Side-chain substitutions in a minibinder against a ProQ/FinO domain

The target is a bacterial ProQ/FinO domain-containing protein.

Target sequence: MKVKIPTPPIPPKKRLPLDEAISQITTFWPSLFPENQLRPMKIGIQQDMWQEVKEKGFTISRRRLRACLGSIGYHADYRALIQLGAFRYDKDGQIVGEVTQADVEDNLQRLARRNKENI

Starting binder sequence: QALEDALYSDEELDDAIDKVANSRSSFPLFPDPPFDAEDVDRLVAGDPELVRMWRVFKRRLAQ

Predicted starting complex, target first:
């Protein structure tokens, strides 16, 4: 992926639709969201996914992977799942941790800031 | 800006910024516009090289 001639920065107006993001992710990692049902993701999952993309030659760019995971991770439906004790799942569907109280508090702070910015 | 852009390869920036966004947060951050840039601004604060790398990364993301 090469740097192109820069254009003036115009911030994107909205994220990729959630259903498209889930569909693209589950094309390569169907065990992460069985039946396309969201659940909390491993911290650092993007790095694991990108390593597998490089190793297996999956047809998804790094930018596209970021866009899909960003659409999911910042969506209200995903943020509602960030509840104390909820399991976190890796790209292969394995439980690798739990949502902590610190995670819940961080999510609430960021959600409050996001609501202000979205107005 | 041109000199700053020459300091880092795409891979160096991607690796460093993805690690900051995903290992210094209590849940996944994905530093794609429009929303997560300010979170990363806060995470890199206090490390001048990471601030510089993040600034270059943001310019490349604007494409």
């Amino acid at each position: 992926m090469k740097v192109k001639i820069p254009t003036p920065p115009i911030p994107p107006k909205k994220r990729l639709p959630l259903d498209e993001a889930i569909s693209q992710i589950t094309t390569f990692w169907p065990s992460l969201f069985p039946e396309n049902q969201l659940r909390p993701m491993k911290i650092g999952i993007q790095q694991d996914m990108w390593q597998e993309v490089k190793e297996k030659g999956f047809t998804i760019s790094r930018r596209r992977l970021r866009a899909c995971l960003g659409s999911i991770g910042y969506h209200a439906d995903y943020r509602a799942l960030i509840q104390l004790g909820a399991f976190r799942y890796d790209k292969d569907g394995q439980i690798v941790g739990e949502v902590t109280q610190a995670d819940v508090e961080d999510n609430l702070q960021r959600l409050a800031r996001r609501n202000k910015e979205n107005i | 800006q041109a000199l700053e852009d020459a300091l880092y390869s795409d891979e160096e920036l991607d690796d460093a910024i993805d690690k900051v966004a995903n290992s210094r947060s209590s849940f996944p951050l994905f530093p794609d516009p429009p929303f997560d840039a300010e979170d990363v601004d806060r995470l890199v604060a206090g490390d001048p090289e990471l601030v510089r790398m993040w600034r270059v990364f943001k310019r490349r993301l604007a494409q």

All structures and binding outcomes described here are computed predictions, not measurements.

The first variant is F27Q+F35E. In the starting binder, loop residue F27 rests against target R79, N107 and R110, while F35 in helix 3 meets target R15 and R114. With these substitutions, the predicted hold on the target is unchanged. Q27 retains only the R110 contact, and E35 forms salt bridges with R15 and R114, so charge pairing may offset lost packing. The starting design remains the running best.

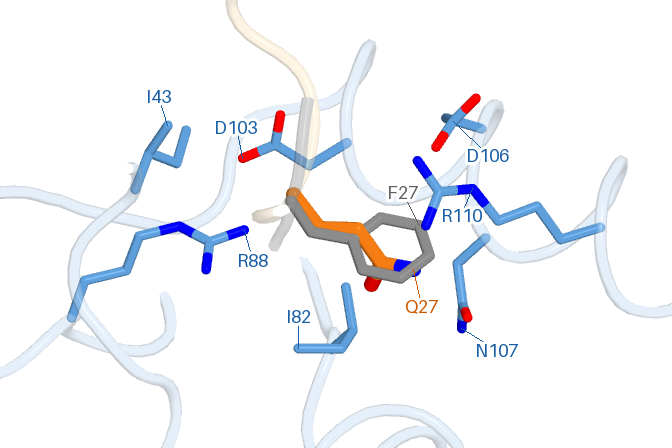
F27Q, with the old side chain gray, the new one orange and target residues, including N107 and R110, blue. Only one of the repeated predictions is pictured each time, with dashes for its possible hydrogen bonds; the text goes by what most predictions agree on, which may be fewer bonds.

E11Y replaces a helix 2 glutamate that only grazes target K54. The predicted interaction suffers. The variant cannot be placed reliably on the target, so contacts offer no explanation, although removing an acid near a lysine plausibly costs some attraction.

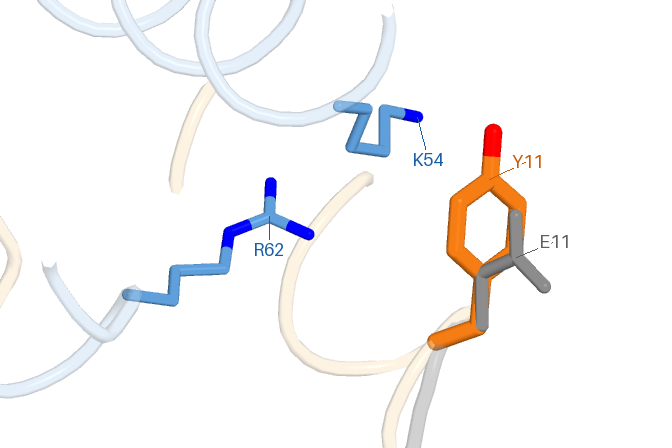
E11Y laid onto the earlier pose, beside target K54 and R62.

In D15N+D32E+P33D, binder D15 in helix 2 starts out paired with target R62. Loop residues D32 and P33 brush target R15, and D32 also skims target A67. Benchmarked against the running best, the variant ranks higher for predicted binding. The pose shifts: N15 hydrogen bonds to R62, while E32 and D33 form salt bridges with target R66 and R15, respectively. Acids that reach these arginines probably help, though no substitution is tested alone. All three are carried forward.

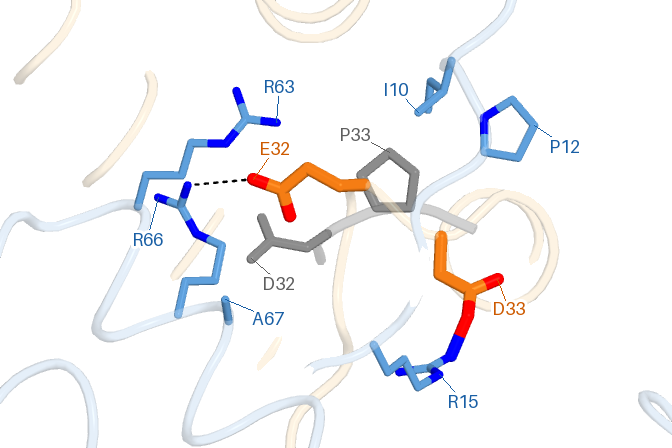
D32E and P33D near target R15, R63, R66 and A67.

E32I+D36Y alters the binder's E32, paired with target R66, and its D36, paired with target R110 and R114. This variant is expected to bind less avidly than the running best. No dependable pose emerges, but neither new side chain can form a salt bridge, a likely handicap among arginines.

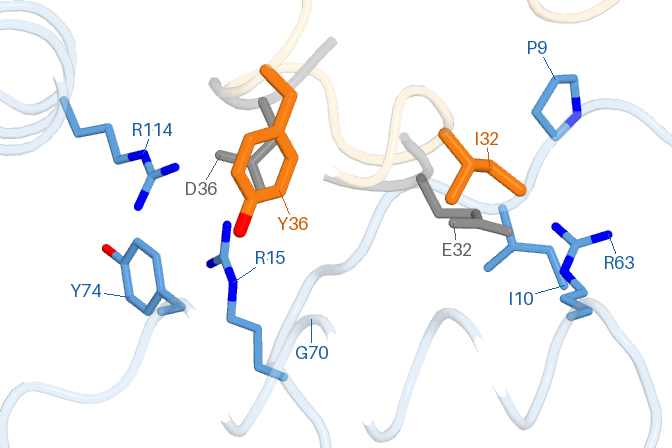
E32I and D36Y with target R15, R63, Y74 and R114.

F35E+D39W changes helix 3, where F35 now lies against target R114 and E117, and D39 pairs with target R110 and R113. The predicted affinity exceeds that of the running best. E35 forms a salt bridge with R114, W39 lies across target Q109, R110 and R113, and binder N22 gains hydrogen bonds to the target backbone at G44 and I45. Tryptophan's broad ring suits packing against arginine, but the credit cannot be divided between the substitutions. Both are kept.

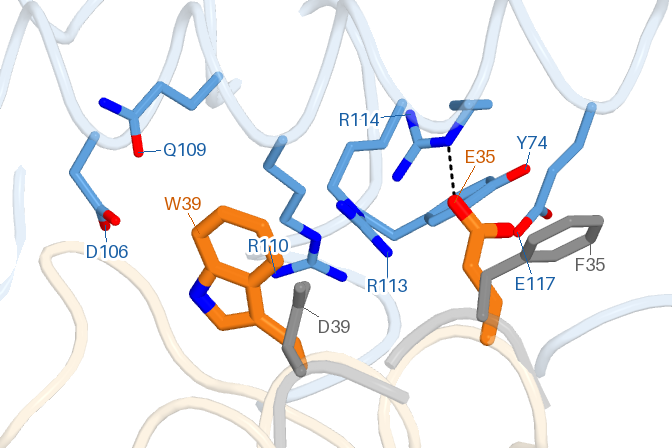
F35E and D39W with target Q109, R110, R113 and R114.

In N15V+K19M+S25A, binder N15 initially hydrogen bonds to target R62, whereas K19 merely grazes target Q47, and S25 grazes target I43 and D106. Introduced into the running best, the set produces a large loss in predicted binding. With no reliable pose, the cause is uncertain. Valine cannot make the side-chain hydrogen bond and is a poor helix former, which makes N15V one suspect.

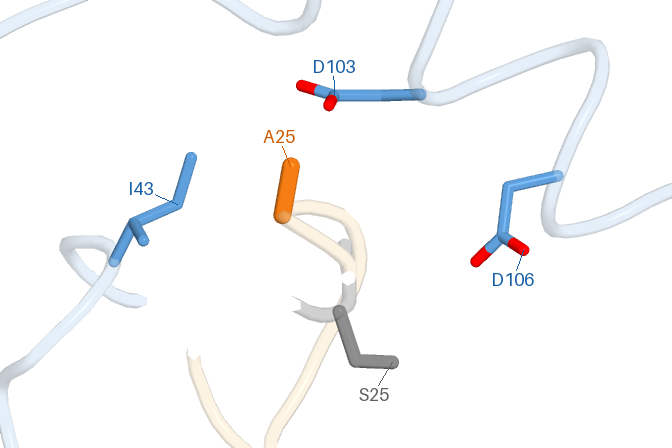
S25A near target I43, D103 and D106.

F30N replaces a loop phenylalanine lying against target R66 and A67. With F30N, the modelled hold on the target tightens greatly. N30 still touches R66. Elsewhere, binder E11 gains a salt bridge to target R62, binder E32 settles against R66, and binder E35 hydrogen bonds to target Y74, although some contacts with target G44 and Q46 are lost. A smaller, polar residue may let its neighbours seat better. F30N joins the running best.

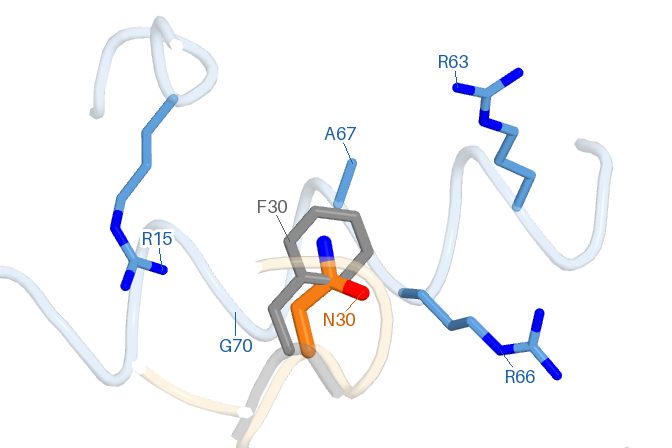
F30N beside target R63, R66 and A67.

N30D+W39E puts acids in place of binder N30, which touches target R66, and W39, which covers target Q109, R110 and R113. The predicted interaction is essentially unaffected, and the variant is not retained. D30 keeps its contact, while E39 touches R110 and pairs with R113. Position 39 seems able to engage these arginines through either packing or charge.

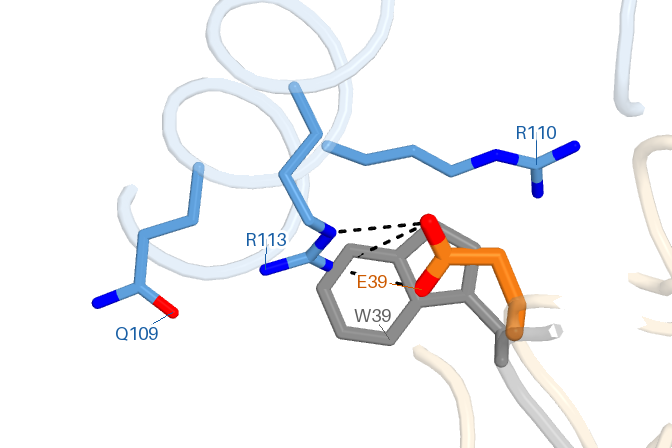
W39E with target Q109, R110 and R113.

F27Y+N30F alters the loop, where F27 now nestles among target G73, Y78, R79, N107 and R110, and N30 meets target R66. The variant ranks far below the running best for computed binding. Y27 keeps most of the packing and hydrogen bonds to R110. F30 regains target A67, and the bridge from binder E11 to target R62 disappears. Because F30N alone helps so much, its reversal is the likelier cause.

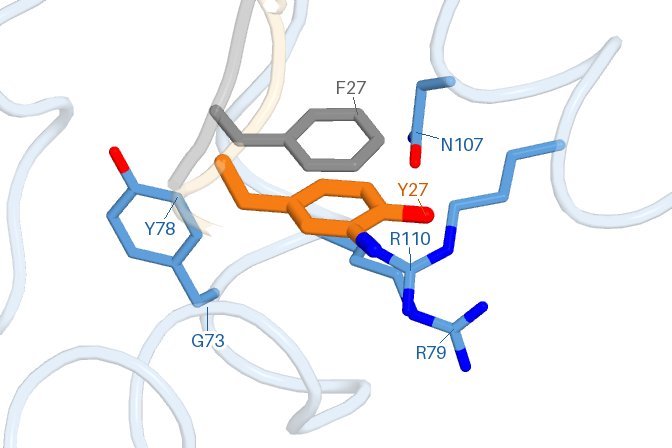
F27Y among target G73, Y78, R79, N107 and R110.

Next comes D14E+S26A+E35D. Binder D14 engages target R62 and R66, S26 hydrogen bonds to target R88 and D106, and E35 contacts target Y74 and R114. The variant is expected to bind about as well as the running best, which stays in place. E14 pairs with both R62 and R66, and D35 keeps Y74 while exchanging R114 for target R15. A26 preserves the backbone hydrogen bonds, suggesting that the serine hydroxyl is dispensable.

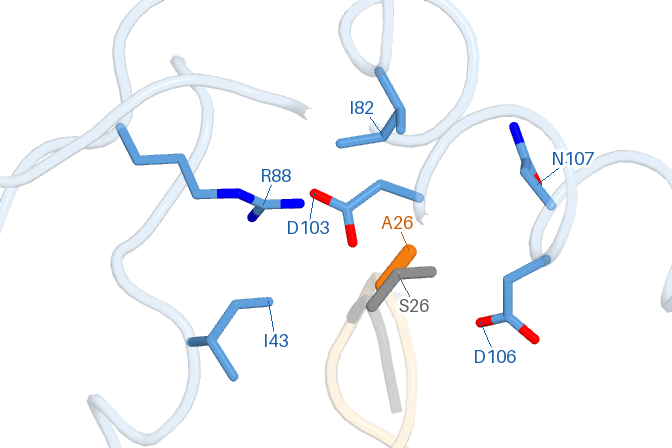
S26A with target R88, D103 and D106.

F27L+E35A removes the binder's ring beside target Y78 and R79 and its acid beside target Y74 and R114. The computed affinity roughly equals that of the running best, and neither substitution is kept. L27 occupies much the same site and reaches target I82, whereas A35 makes little contact. Either the E35 contacts matter little, or leucine compensates for their loss.

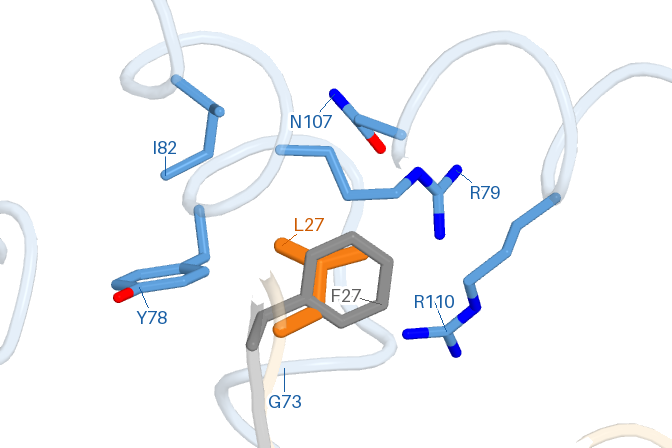
F27L among target Y78, R79, I82, N107 and R110.

In S26Y+E32K, binder S26 starts against target D103 and D106, with backbone hydrogen bonds to target R88 and D106, while E32 pairs with target R63 and R66. Introducing the pair produces a large loss in modelled binding. Y26 lies against target D106, N107 and R110 without those hydrogen bonds, and K32 brings positive charge close to R63 and R66. Repulsion is a likely cause, and bulk at position 26 may add to it.

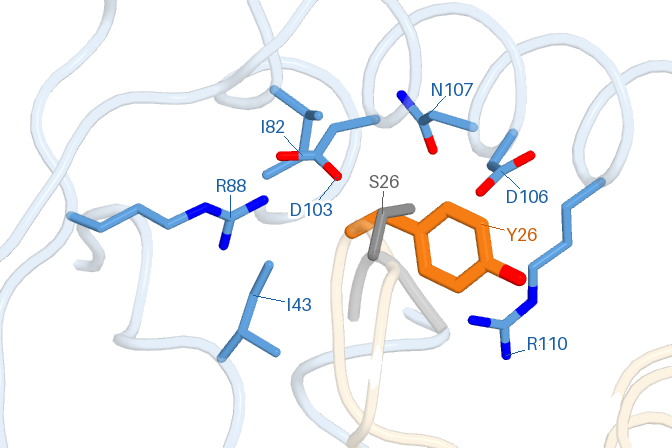
S26Y with target R88, D106, N107 and R110.

D14W+P28Y+E32W places aromatics at binder D14, beside target R62 and R66, at P28, against target M41 and L69, and at E32, paired with target R63 and R66. The predicted hold loosens sharply. In a shifted pose, the tryptophans lie against the arginines, Y28 reaches target K42 and I45, and binder S26 loses target R88 and D103. Ring packing apparently fails to replace the salt bridges, though crowding at position 28 could also contribute.

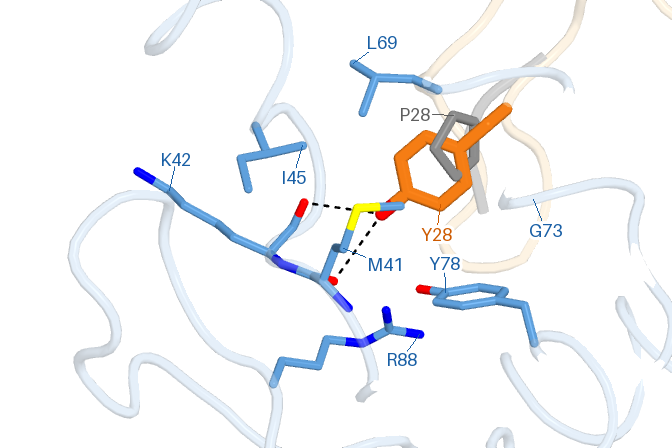
P28Y near target M41, K42, I45 and L69.

L29D+E35Y+W39Q changes binder L29, which skims target G70 and R110, together with E35, beside target Y74 and R114, and W39, across target Q109, R110 and R113. The modelled interaction suffers badly. The binder adopts a different pose, with D29 bonded backbone to backbone with target G44, Y35 against target R66, and Q39 lacking a stable partner. Helix 3 appears to lose its seat, but no single substitution can be blamed.

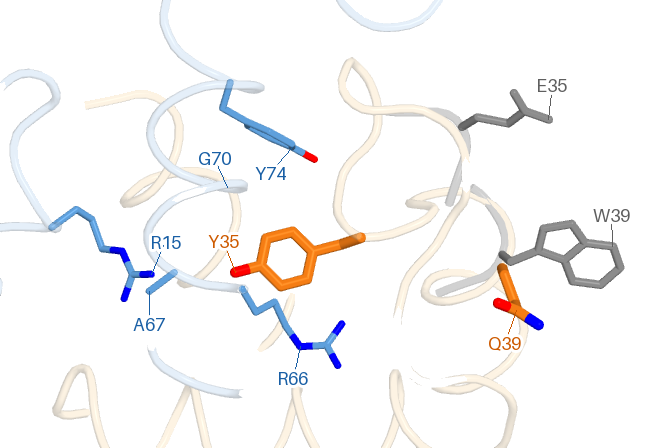
E35Y and W39Q, with the old binder laid onto the new pose near target R15, R66 and Y74.

In S26E+E32P+R42E, binder S26 initially bonds to target R88 and D106, E32 pairs with target R63 and R66, and R42 has no lasting contact. Against the running best, the variant ranks far lower for predicted binding. Its pose is unresolved, so any reason is tentative. Proline removes an acid and constrains the loop, while E26 might be repelled by target D103 and D106.

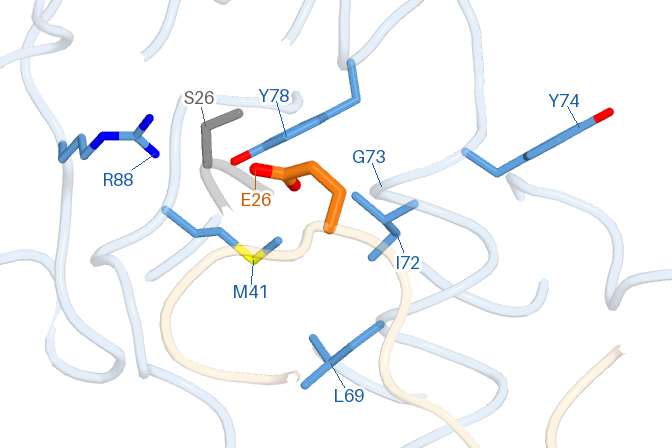
S26E laid onto the earlier pose, with target M41, L69, Y78 and R88.

S25A+F27E modifies binder S25, in glancing contact with target I43 and D106, and F27, in its site beside target Y78 and R79. The variant is expected to bind about as avidly as the running best and is not adopted. A25 remains peripheral. E27 hydrogen bonds to Y78 and forms a salt bridge with target R88, perhaps compensating for the backbone hydrogen bonds that binder S26 loses.

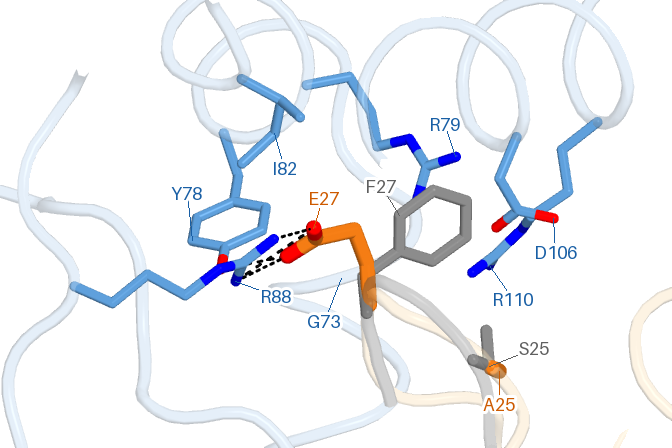
S25A and F27E with target Y78, R79, R88 and D106.

D18S replaces a helix 2 aspartate that touches target Q46 and forms salt bridges with target R62 and R66. The predicted affinity trails that of the running best by a wide margin. S18 hydrogen bonds to Q46 and R66, but binder E11 loses its bridge to R62, and binder E32 and F57 no longer pack against R66. The charge of D18 probably positions both arginines for their other partners.

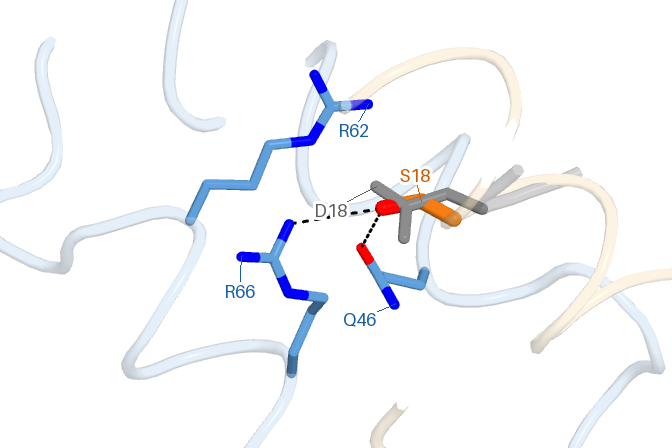
D18S with target Q46, R62 and R66.

The best design overall is therefore D15N+F30N+D32E+P33D+F35E+D39W. It is predicted to bind far better than the starting design, with a confidently modelled interface.

Final binder sequence: QALEDALYSDEELDNAIDKVANSRSSFPLNPEDPEDAEWVDRLVAGDPELVRMWRVFKRRLAQ

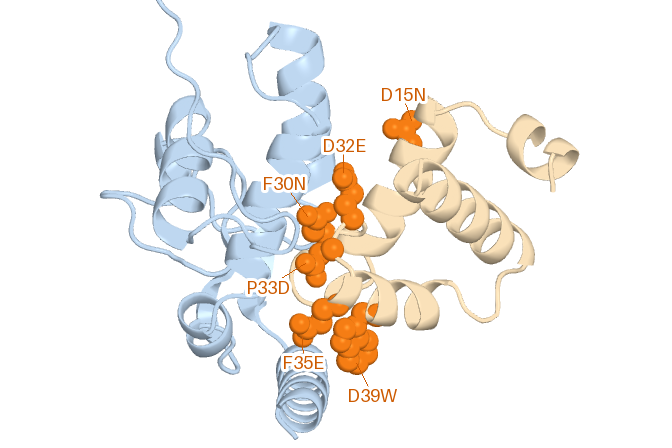
The final complex, with the target pale blue, the binder pale orange and side chains that differ from the start as orange spheres.

The predictions favor a binder that surrounds target R62, R63 and R66 with acids. The clearest case is binder D18, supported by E11, aspartate or glutamate at 14, and E32. Every variant that replaces E32 fares worse, though always with other substitutions present. Binder N15 adds a hydrogen bond to this patch, and D33 pairs with target R15. Binder position 30 is best small and polar, with asparagine strongly preferred to phenylalanine and aspartate apparently tolerated.

The rest of the modelled interface allows more choice. Binder position 26 suits serine or alanine, and position 27 accommodates phenylalanine, leucine or glutamate beside target Y78. Position 35 accepts an acid or alanine, while 39 can meet target R110 and R113 with tryptophan or glutamate. The predictions argue against neutralizing or reversing the acids that face target R62, R63 and R66, against phenylalanine at binder position 30 and, less certainly, against large side chains at 26 and 28.